Designing a nanobody against an FG-GAP repeat protein

The site on this FG-GAP repeat protein from Nitratifractor salsuginis posed a problem of mixed chemistry. Its strands carried glutamates beside aromatic and aliphatic side chains, so a binder had to cover greasy surface without leaving charges stranded away from water. All structures and outcomes here were computed, and none was measured.

Target sequence: MRLFPKLIFFLMFTALAWTSQTKPGDFIPKGYREVERYKGDLNGDGRDDLVLIIKRIDKRNIVTDFAGQKVDRNRRGIIILFKSRNGYRLAARNTDCFSSENEEGGIYFPPELWIEIKKGKLYIEYLHGRYGYWQYVFRYHHSHFELIGYDASINHGPVVEKFISINFLTKKKLIRINTNKNAQGGDERFIERWSCIKWGQLITLSEIKDFDKLDWKFQKLFYEDLVESVGKKKELDR

Starting nanobody, 113 residues: DVQLQASGGGSVQAGGSLRLSCVASQNLSMLDIMGWYRQVPGSQRERVALIGGVRLRYAGSVEGRFTISRDNAKNSIYLQMNNLKPEDSAVYYCRAIDYRDYWGQGTQVTVSS

This is the structural model for those sequences.
Amino acid sequence: MRLFPKLIFFLMFTALAWTSQTKPGDFIPKGYREVERYKGDLNGDGRDDLVLIIKRIDKRNIVTDFAGQKVDRNRRGIIILFKSRNGYRLAARNTDCFSSENEEGGIYFPPELWIEIKKGKLYIEYLHGRYGYWQYVFRYHHSHFELIGYDASINHGPVVEKFISINFLTKKKLIRINTNKNAQGGDERFIERWSCIKWGQLITLSEIKDFDKLDWKFQKLFYEDLVESVGKKKELDR
Amino acid sequence: DVQLQASGGGSVQAGGSLRLSCVASQNLSMLDIMGWYRQVPGSQRERVALIGGVRLRYAGSVEGRFTISRDNAKNSIYLQMNNLKPEDSAVYYCRAIDYRDYWGQGTQVTVSS
């Protein structure tokens, strides 16, 4: 009698399929919570993947500063999940790479973190109003999210004073410097300088320990170019 | 203490337009981040549009239909909403950031099919 084995196998298959479905919450590490979620196709399979912004939950990181204000030093991270037929699978995790909302306390106000998924690329942007913005572009390539682009502006109010753009695939750097000292915003006059950079392996999303330190590292390339503009050029190496 | 007053909501048929206004009660620096958020009952508040310095950001669902703008002389921001859809029905809140986080009371937008 062959019917019972086939029926049992069919029921076991359907039960296994339902019990094997993974949910986004299954990938959030203990001691973290989800704070934001974004959808888009990151691996080119035509399915919407997920990007989760997570935040650490640790009461020891909620401290009182010298001004008597509570500050939350719990950092944020990113989890990327690829949509599969039976749920999700982990594509990348980086749990503490973003600053907290109020890391230093006092008059500091952190930049607004913005995530976009466009044309198969991940855009991570900090928008900081009067101070400008900085943006990182990642692609998924051979099991990694690789940093392929960095843009930043340094503003004085509505005026863009400086701009840097780095393409890590072509190894080209663009800087712009505003020369209109009477600019009011939108009427800047830029001089542009292009240069080649020496760059080894692409940085991966998972290995970035602190995006603020990474931003500082890249903005130093502008300052070095500014010194070279006044004196002599210096090749960026290592 | 700063208050943000949002206005200009109302009822409109799909395909129609509305213009939201947000006025600050005190002179705020127009150099900081300002924006519009919306909330449907039972859902999380979502970002609709931001202005920070000269950079504009729009949610994908409203890009090409909504325009955020600023009038520095009136200490105000606006949201021009064109080609409205029933999915745009929500309470709209304005937000301003100037060392502190300020929220308006909200204005209801209702789009009928």

Numbering runs sequentially along each chain, without an antibody scheme. In the starting model, the binder's R47, R55, R57 and R95 formed salt bridges with target glutamates, while its I33, L50, V54, I97 and Y99 made packing contacts. Each mutant was built from and compared with the template, the best design so far.

1. The first mutant changed G to F at position 52 and G to E at position 53, in CDR2. Both glycines had grazed the target's G129, and G52 also its L127. The pair was computed to be strongly unfavorable, and the template stayed. No reliable binding geometry emerged. Crowding or an ill-placed charge could have been responsible, but the mutations were not separated.

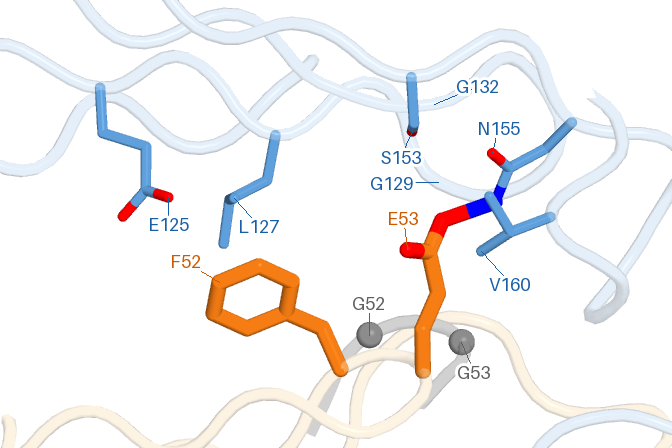
G to F at 52 and G to E at 53 near target E125, L127 and G129, with old side chains gray, new ones orange and target residues blue. Only one of the repeated predictions is pictured each time, with dashes for its possible hydrogen bonds; some don't hold up in repeat predictions, and the text doesn't count them.

2. Next came I to L at position 33 in CDR1 and Y to F at position 99 in CDR3. I33 had rested against target E112, L127 and H128, and Y99 against target I107. Predicted binding was essentially unchanged, so neither mutation was kept. Leucine held the same partners except H128, and phenylalanine lay against target R130. These conservative swaps seemed to trade comparable contacts.

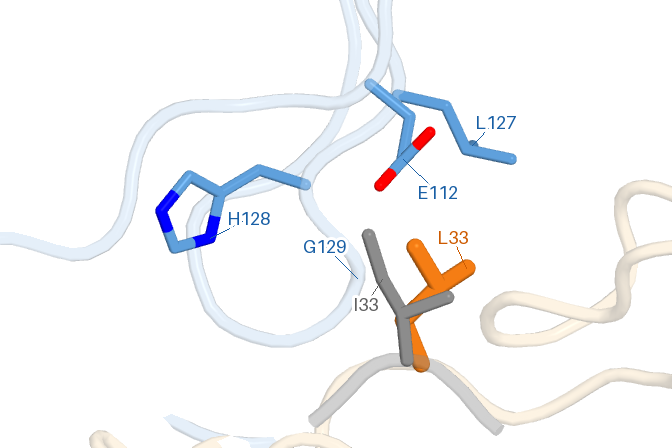
I to L at 33, beside target E112, L127, H128 and G129.

3. This mutant combined L to W at position 31 in CDR1 with R to N at position 57 in CDR2. L31 had no persistent partner, whereas R57 lay against target W114 and paired with target E125. A large predicted loss followed, and both were discarded. The complex could not be modelled with confidence. Short, neutral asparagine could not replace a salt bridge, though the bulky tryptophan may also have interfered.

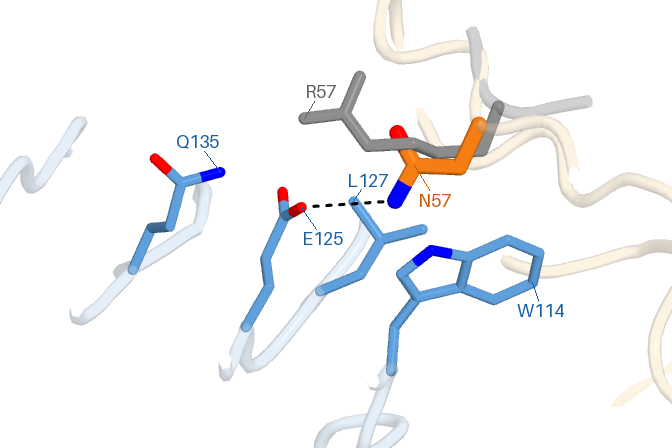
R to N at 57, with target W114, E125, L127 and Q135.

4. The mutations here were L to P at position 31 and Y to W at position 58, in CDR2. L31 lacked a steady contact, and Y58 only brushed target W114. Together they were expected to reduce affinity sharply, leaving the template in place. The model settled on no convincing arrangement. Such sparse original contacts explained little, although proline may have distorted CDR1.

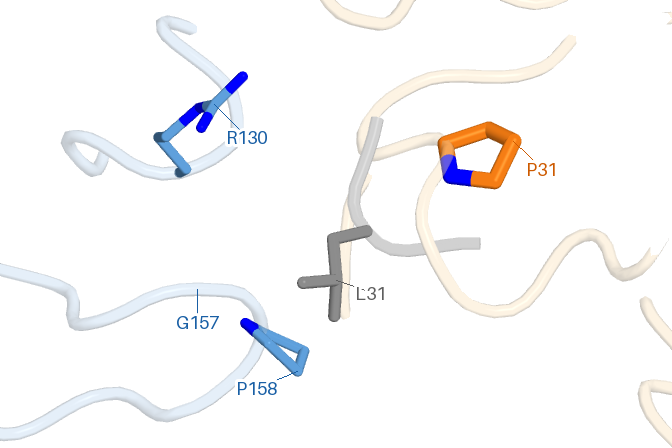
L to P at 31, near target R130, G157 and P158.

5. A single mutation, G to S at position 52, replaced the glycine that skimmed target L127 and G129. It was computed to be neutral and was not adopted. Serine met L127 and hydrogen-bonded to the G129 backbone, while the binder's I33 lost its contact with L127. A small polar side chain evidently fitted, but its gains may have been offset.

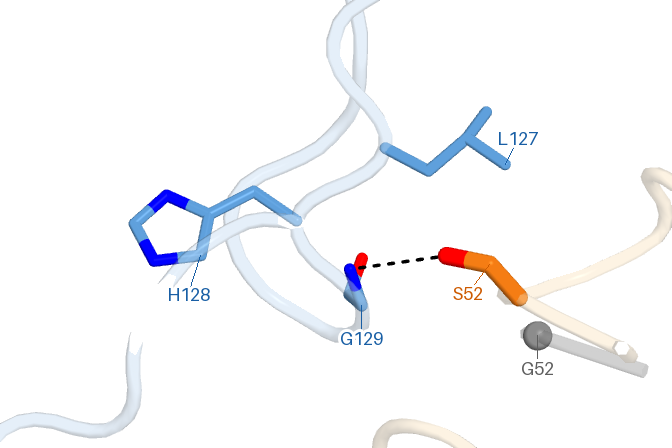
G to S at 52, alongside target L127, H128 and G129.

6. R to Q at position 55 in CDR2 was paired with Y to W at position 58. R55 had formed a salt bridge with target E125, leaned on target L127 and Y133, and hydrogen-bonded to the latter; Y58 had been marginal at target W114. The mutant was predicted to diminish binding and was dropped. Its placement was uncertain. Removing the charge was a plausible cause, but W58 had now appeared in both this mutant and mutant 4 and remained suspect.

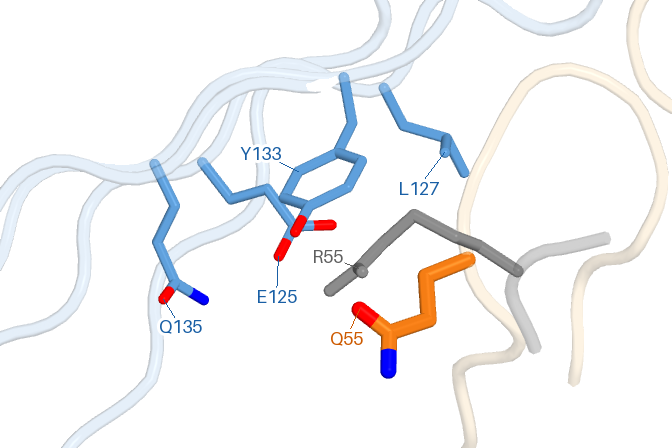
R to Q at 55, laid onto the earlier design's pose, with target E125, L127, Y133 and Q135.

7. This mutant carried R to K at position 57 and I to V at position 97 in CDR3. R57 had engaged target W114 and E125, and I97 had contacted target F109. The result was a large predicted gain, and the mutant became the template. Lysine stayed against W114 and formed salt bridges with both target E116 and E125, while valine retained F109. A flexible cation shared between neighboring carboxylates was a likely explanation, though valine's contribution was not isolated.

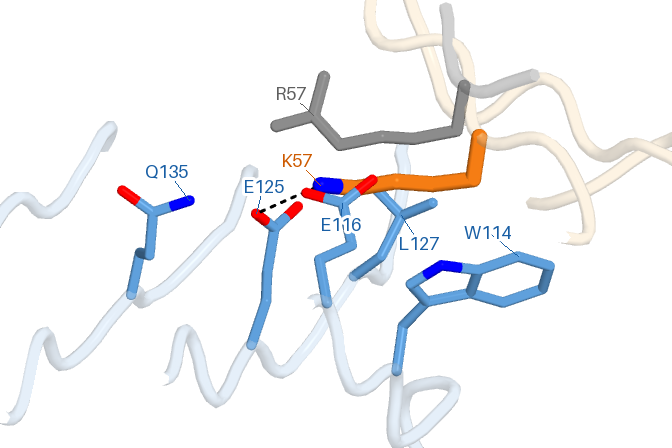
R to K at 57, among target W114, E116, E125, L127 and Q135.

8. In CDR3, V to T at position 97 accompanied Y to T at position 99. The old side chains had lain against target F109 and I107, respectively. The pair was expected to enhance affinity, and both entered the template. Yet the threonines made only glancing contact with that hydrophobic loop, while the binder's V54 regained contact with target P158. The local contacts did not explain the improvement.

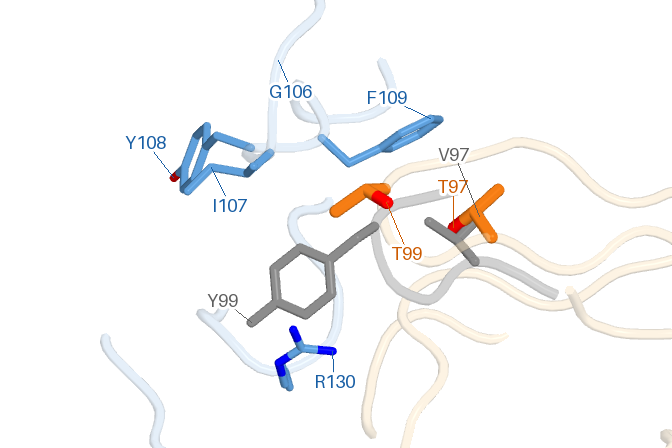
V to T at 97 and Y to T at 99, near target I107, Y108, F109 and R130.

9. The next mutations were I to F at position 33 and R to F at position 55. In this template I33 touched target L127, and R55 engaged target E125, L127 and Y133. Binding was predicted to diminish greatly, so the template stood. The nanobody shifted: F33 met L127 and G129 of the target, and F55 kept only Y133. The binder's R47 paired with E125 but lost its bonds to target E36, Y38 and the L113 backbone. Added bulk, lost charge or both had probably displaced this polar network.

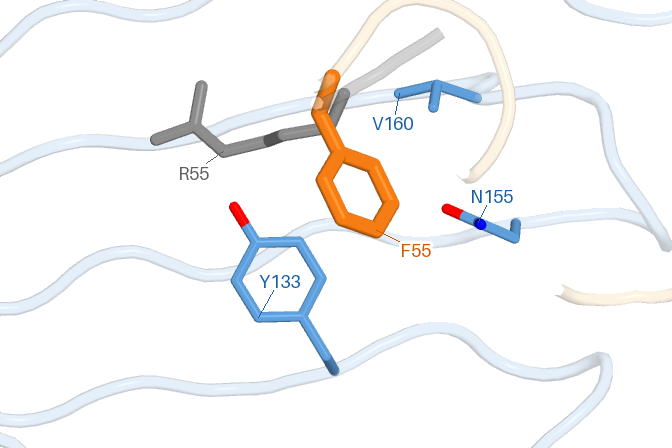
R to F at 55, with the old binder laid onto the new pose and target Y133, N155 and V160 drawn.

10. G to F at position 53 was made alone, at a glycine that had scarcely reached target G129. This was computed to be favorable and was carried forward. The ring settled against target G129, R130, G157 and P158. In CDR1, the binder's D32 gained a hydrogen bond to the G129 backbone, and its L31 backbone gained one to R130. The ring probably filled space between the target loops, where glycines left flat backbone accessible.

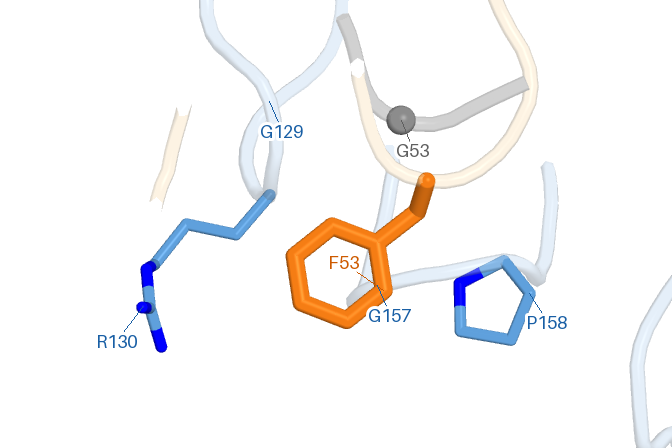
G to F at 53, with target G129, R130, G157 and P158.

11. G to S at position 52 was now combined with D to G at position 98 in CDR3. G52 had been just within reach of target G129, and D98 of target F109 and P110. Affinity was expected to stay about level, and the template was retained. Both replacements made only faint contact. The binder's L31 and D32 lost their new hydrogen bonds, while its V54 and T97 gained packing, perhaps an even exchange.

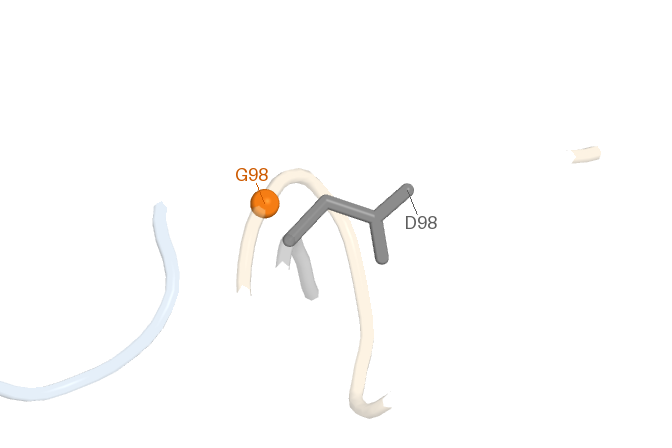
D to G at 98, with no target residue close enough to be drawn.

12. M to S at position 30 altered a CDR1 residue whose backbone had hydrogen-bonded to target R130. There was no appreciable predicted gain or loss, and methionine remained. Serine made only slight contact with R130, suggesting that neither this bond nor the methionine side chain mattered much.

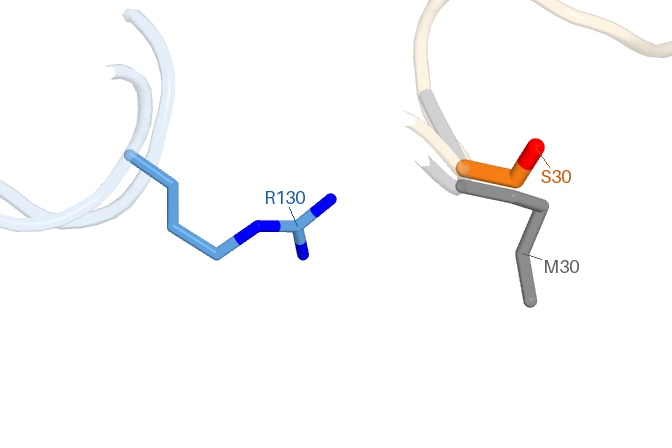
M to S at 30, beside target R130.

13. I to S at position 33 shortened a side chain that now nestled against target E112, L127, H128 and G129. The mutation was expected to reduce affinity substantially and was rejected. Serine hardly reached E112, and the neighboring L31 and D32 lost their hydrogen bonds to the target. Since leucine had been tolerated in mutant 2, aliphatic bulk probably filled this space and supported CDR1.

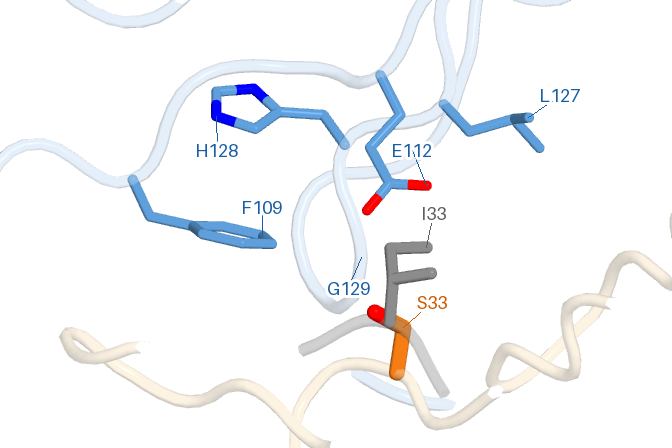
I to S at 33, with target F109, E112, L127, H128 and G129.

14. L to R at position 50 replaced a CDR2 leucine seated against target E112 and W114. The predicted loss was large, and leucine was kept. No dependable model of the complex resulted. Despite the nearby glutamate, a long cation probably fitted badly here, especially as the binder's R47 and R95 had already paired with E112 in the starting model.

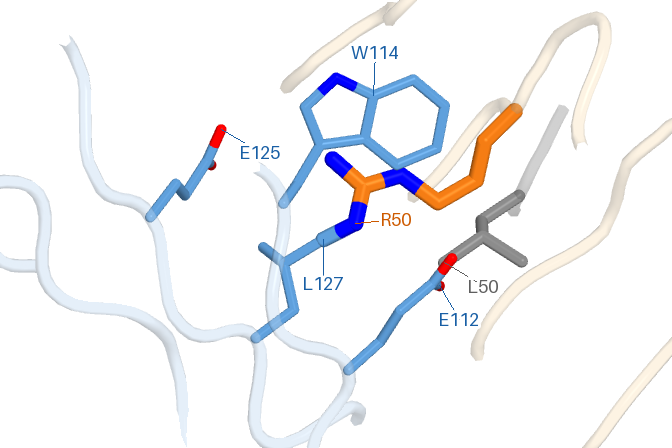
L to R at 50, near target E112, W114, E125 and L127.

15. G to S at position 52 came with F to G at position 53. G52 had lightly touched target G129, and F53 had covered target G129, R130, G157 and P158. The combination was computed to be roughly neutral, so the template did not change. The ring's packing vanished, but serine contacted target L127 and hydrogen-bonded to the G129 backbone. It may have compensated, although serine alone had brought no predicted gain in mutant 5.

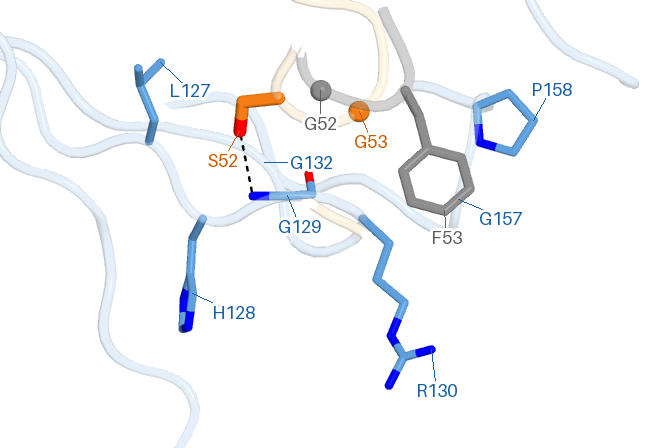
G to S at 52 and F to G at 53, with target L127, G129, R130 and P158 among the residues drawn.

16. This mutant changed Y to I at position 58 and T to Y at position 99. Y58 had grazed target W114 and E116, and T99 now rested against target F109. The pair was predicted to boost binding and became the template. Isoleucine remained peripheral, while tyrosine lay against target G106 and I107. That packing may have helped, but removing the same tyrosine had accompanied a predicted gain in mutant 8, so neither mutation could claim the credit.

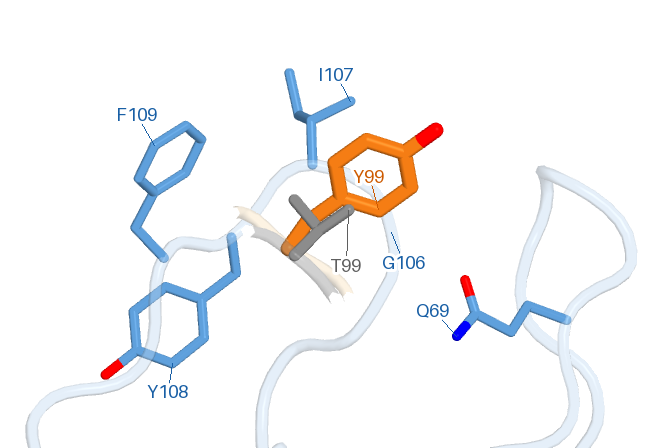
T to Y at 99, near target G106, I107, Y108 and F109.

Mutant 16 was the best design overall, with a confidently modelled interface and a large predicted gain over the start. It retained G to F at position 53, R to K at position 57, Y to I at position 58 and I to T at position 97.

Final sequence: DVQLQASGGGSVQAGGSLRLSCVASQNLSMLDIMGWYRQVPGSQRERVALIGFVRLKIAGSVEGRFTISRDNAKNSIYLQMNNLKPEDSAVYYCRATDYRDYWGQGTQVTVSS

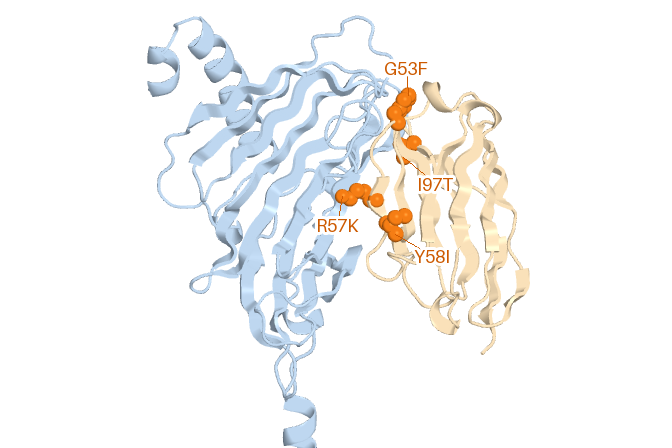
The whole final complex, with the target pale blue, the binder pale orange and side chains that differ from the start as orange spheres.

For this target, the predictions favored cations facing the acidic strands and fitted nonpolar side chains beside them. On the binder, that meant arginine at 55 for target E125 and Y133, and lysine at 57 for target E116, E125 and W114. The binder's R47, bonded to target E36, Y38, E112 and L113, and its R95, paired with E112, completed the network but were never varied. Binder position 33 called for isoleucine or leucine against target L127, and position 50 for leucine against target W114. Phenylalanine at 53 suited the target's G129 and P158 loops, though glycine with serine at 52 did about as well. Positions 30 and 97 to 99 were more permissive.

The predictions argued most directly against serine at binder position 33 and arginine at 50. With less certainty, because the mutations came in pairs, they also disfavored removing the charge at 55 or 57, phenylalanine at 33 or 52, glutamate at 53, tryptophan or proline at 31, and tryptophan at 58.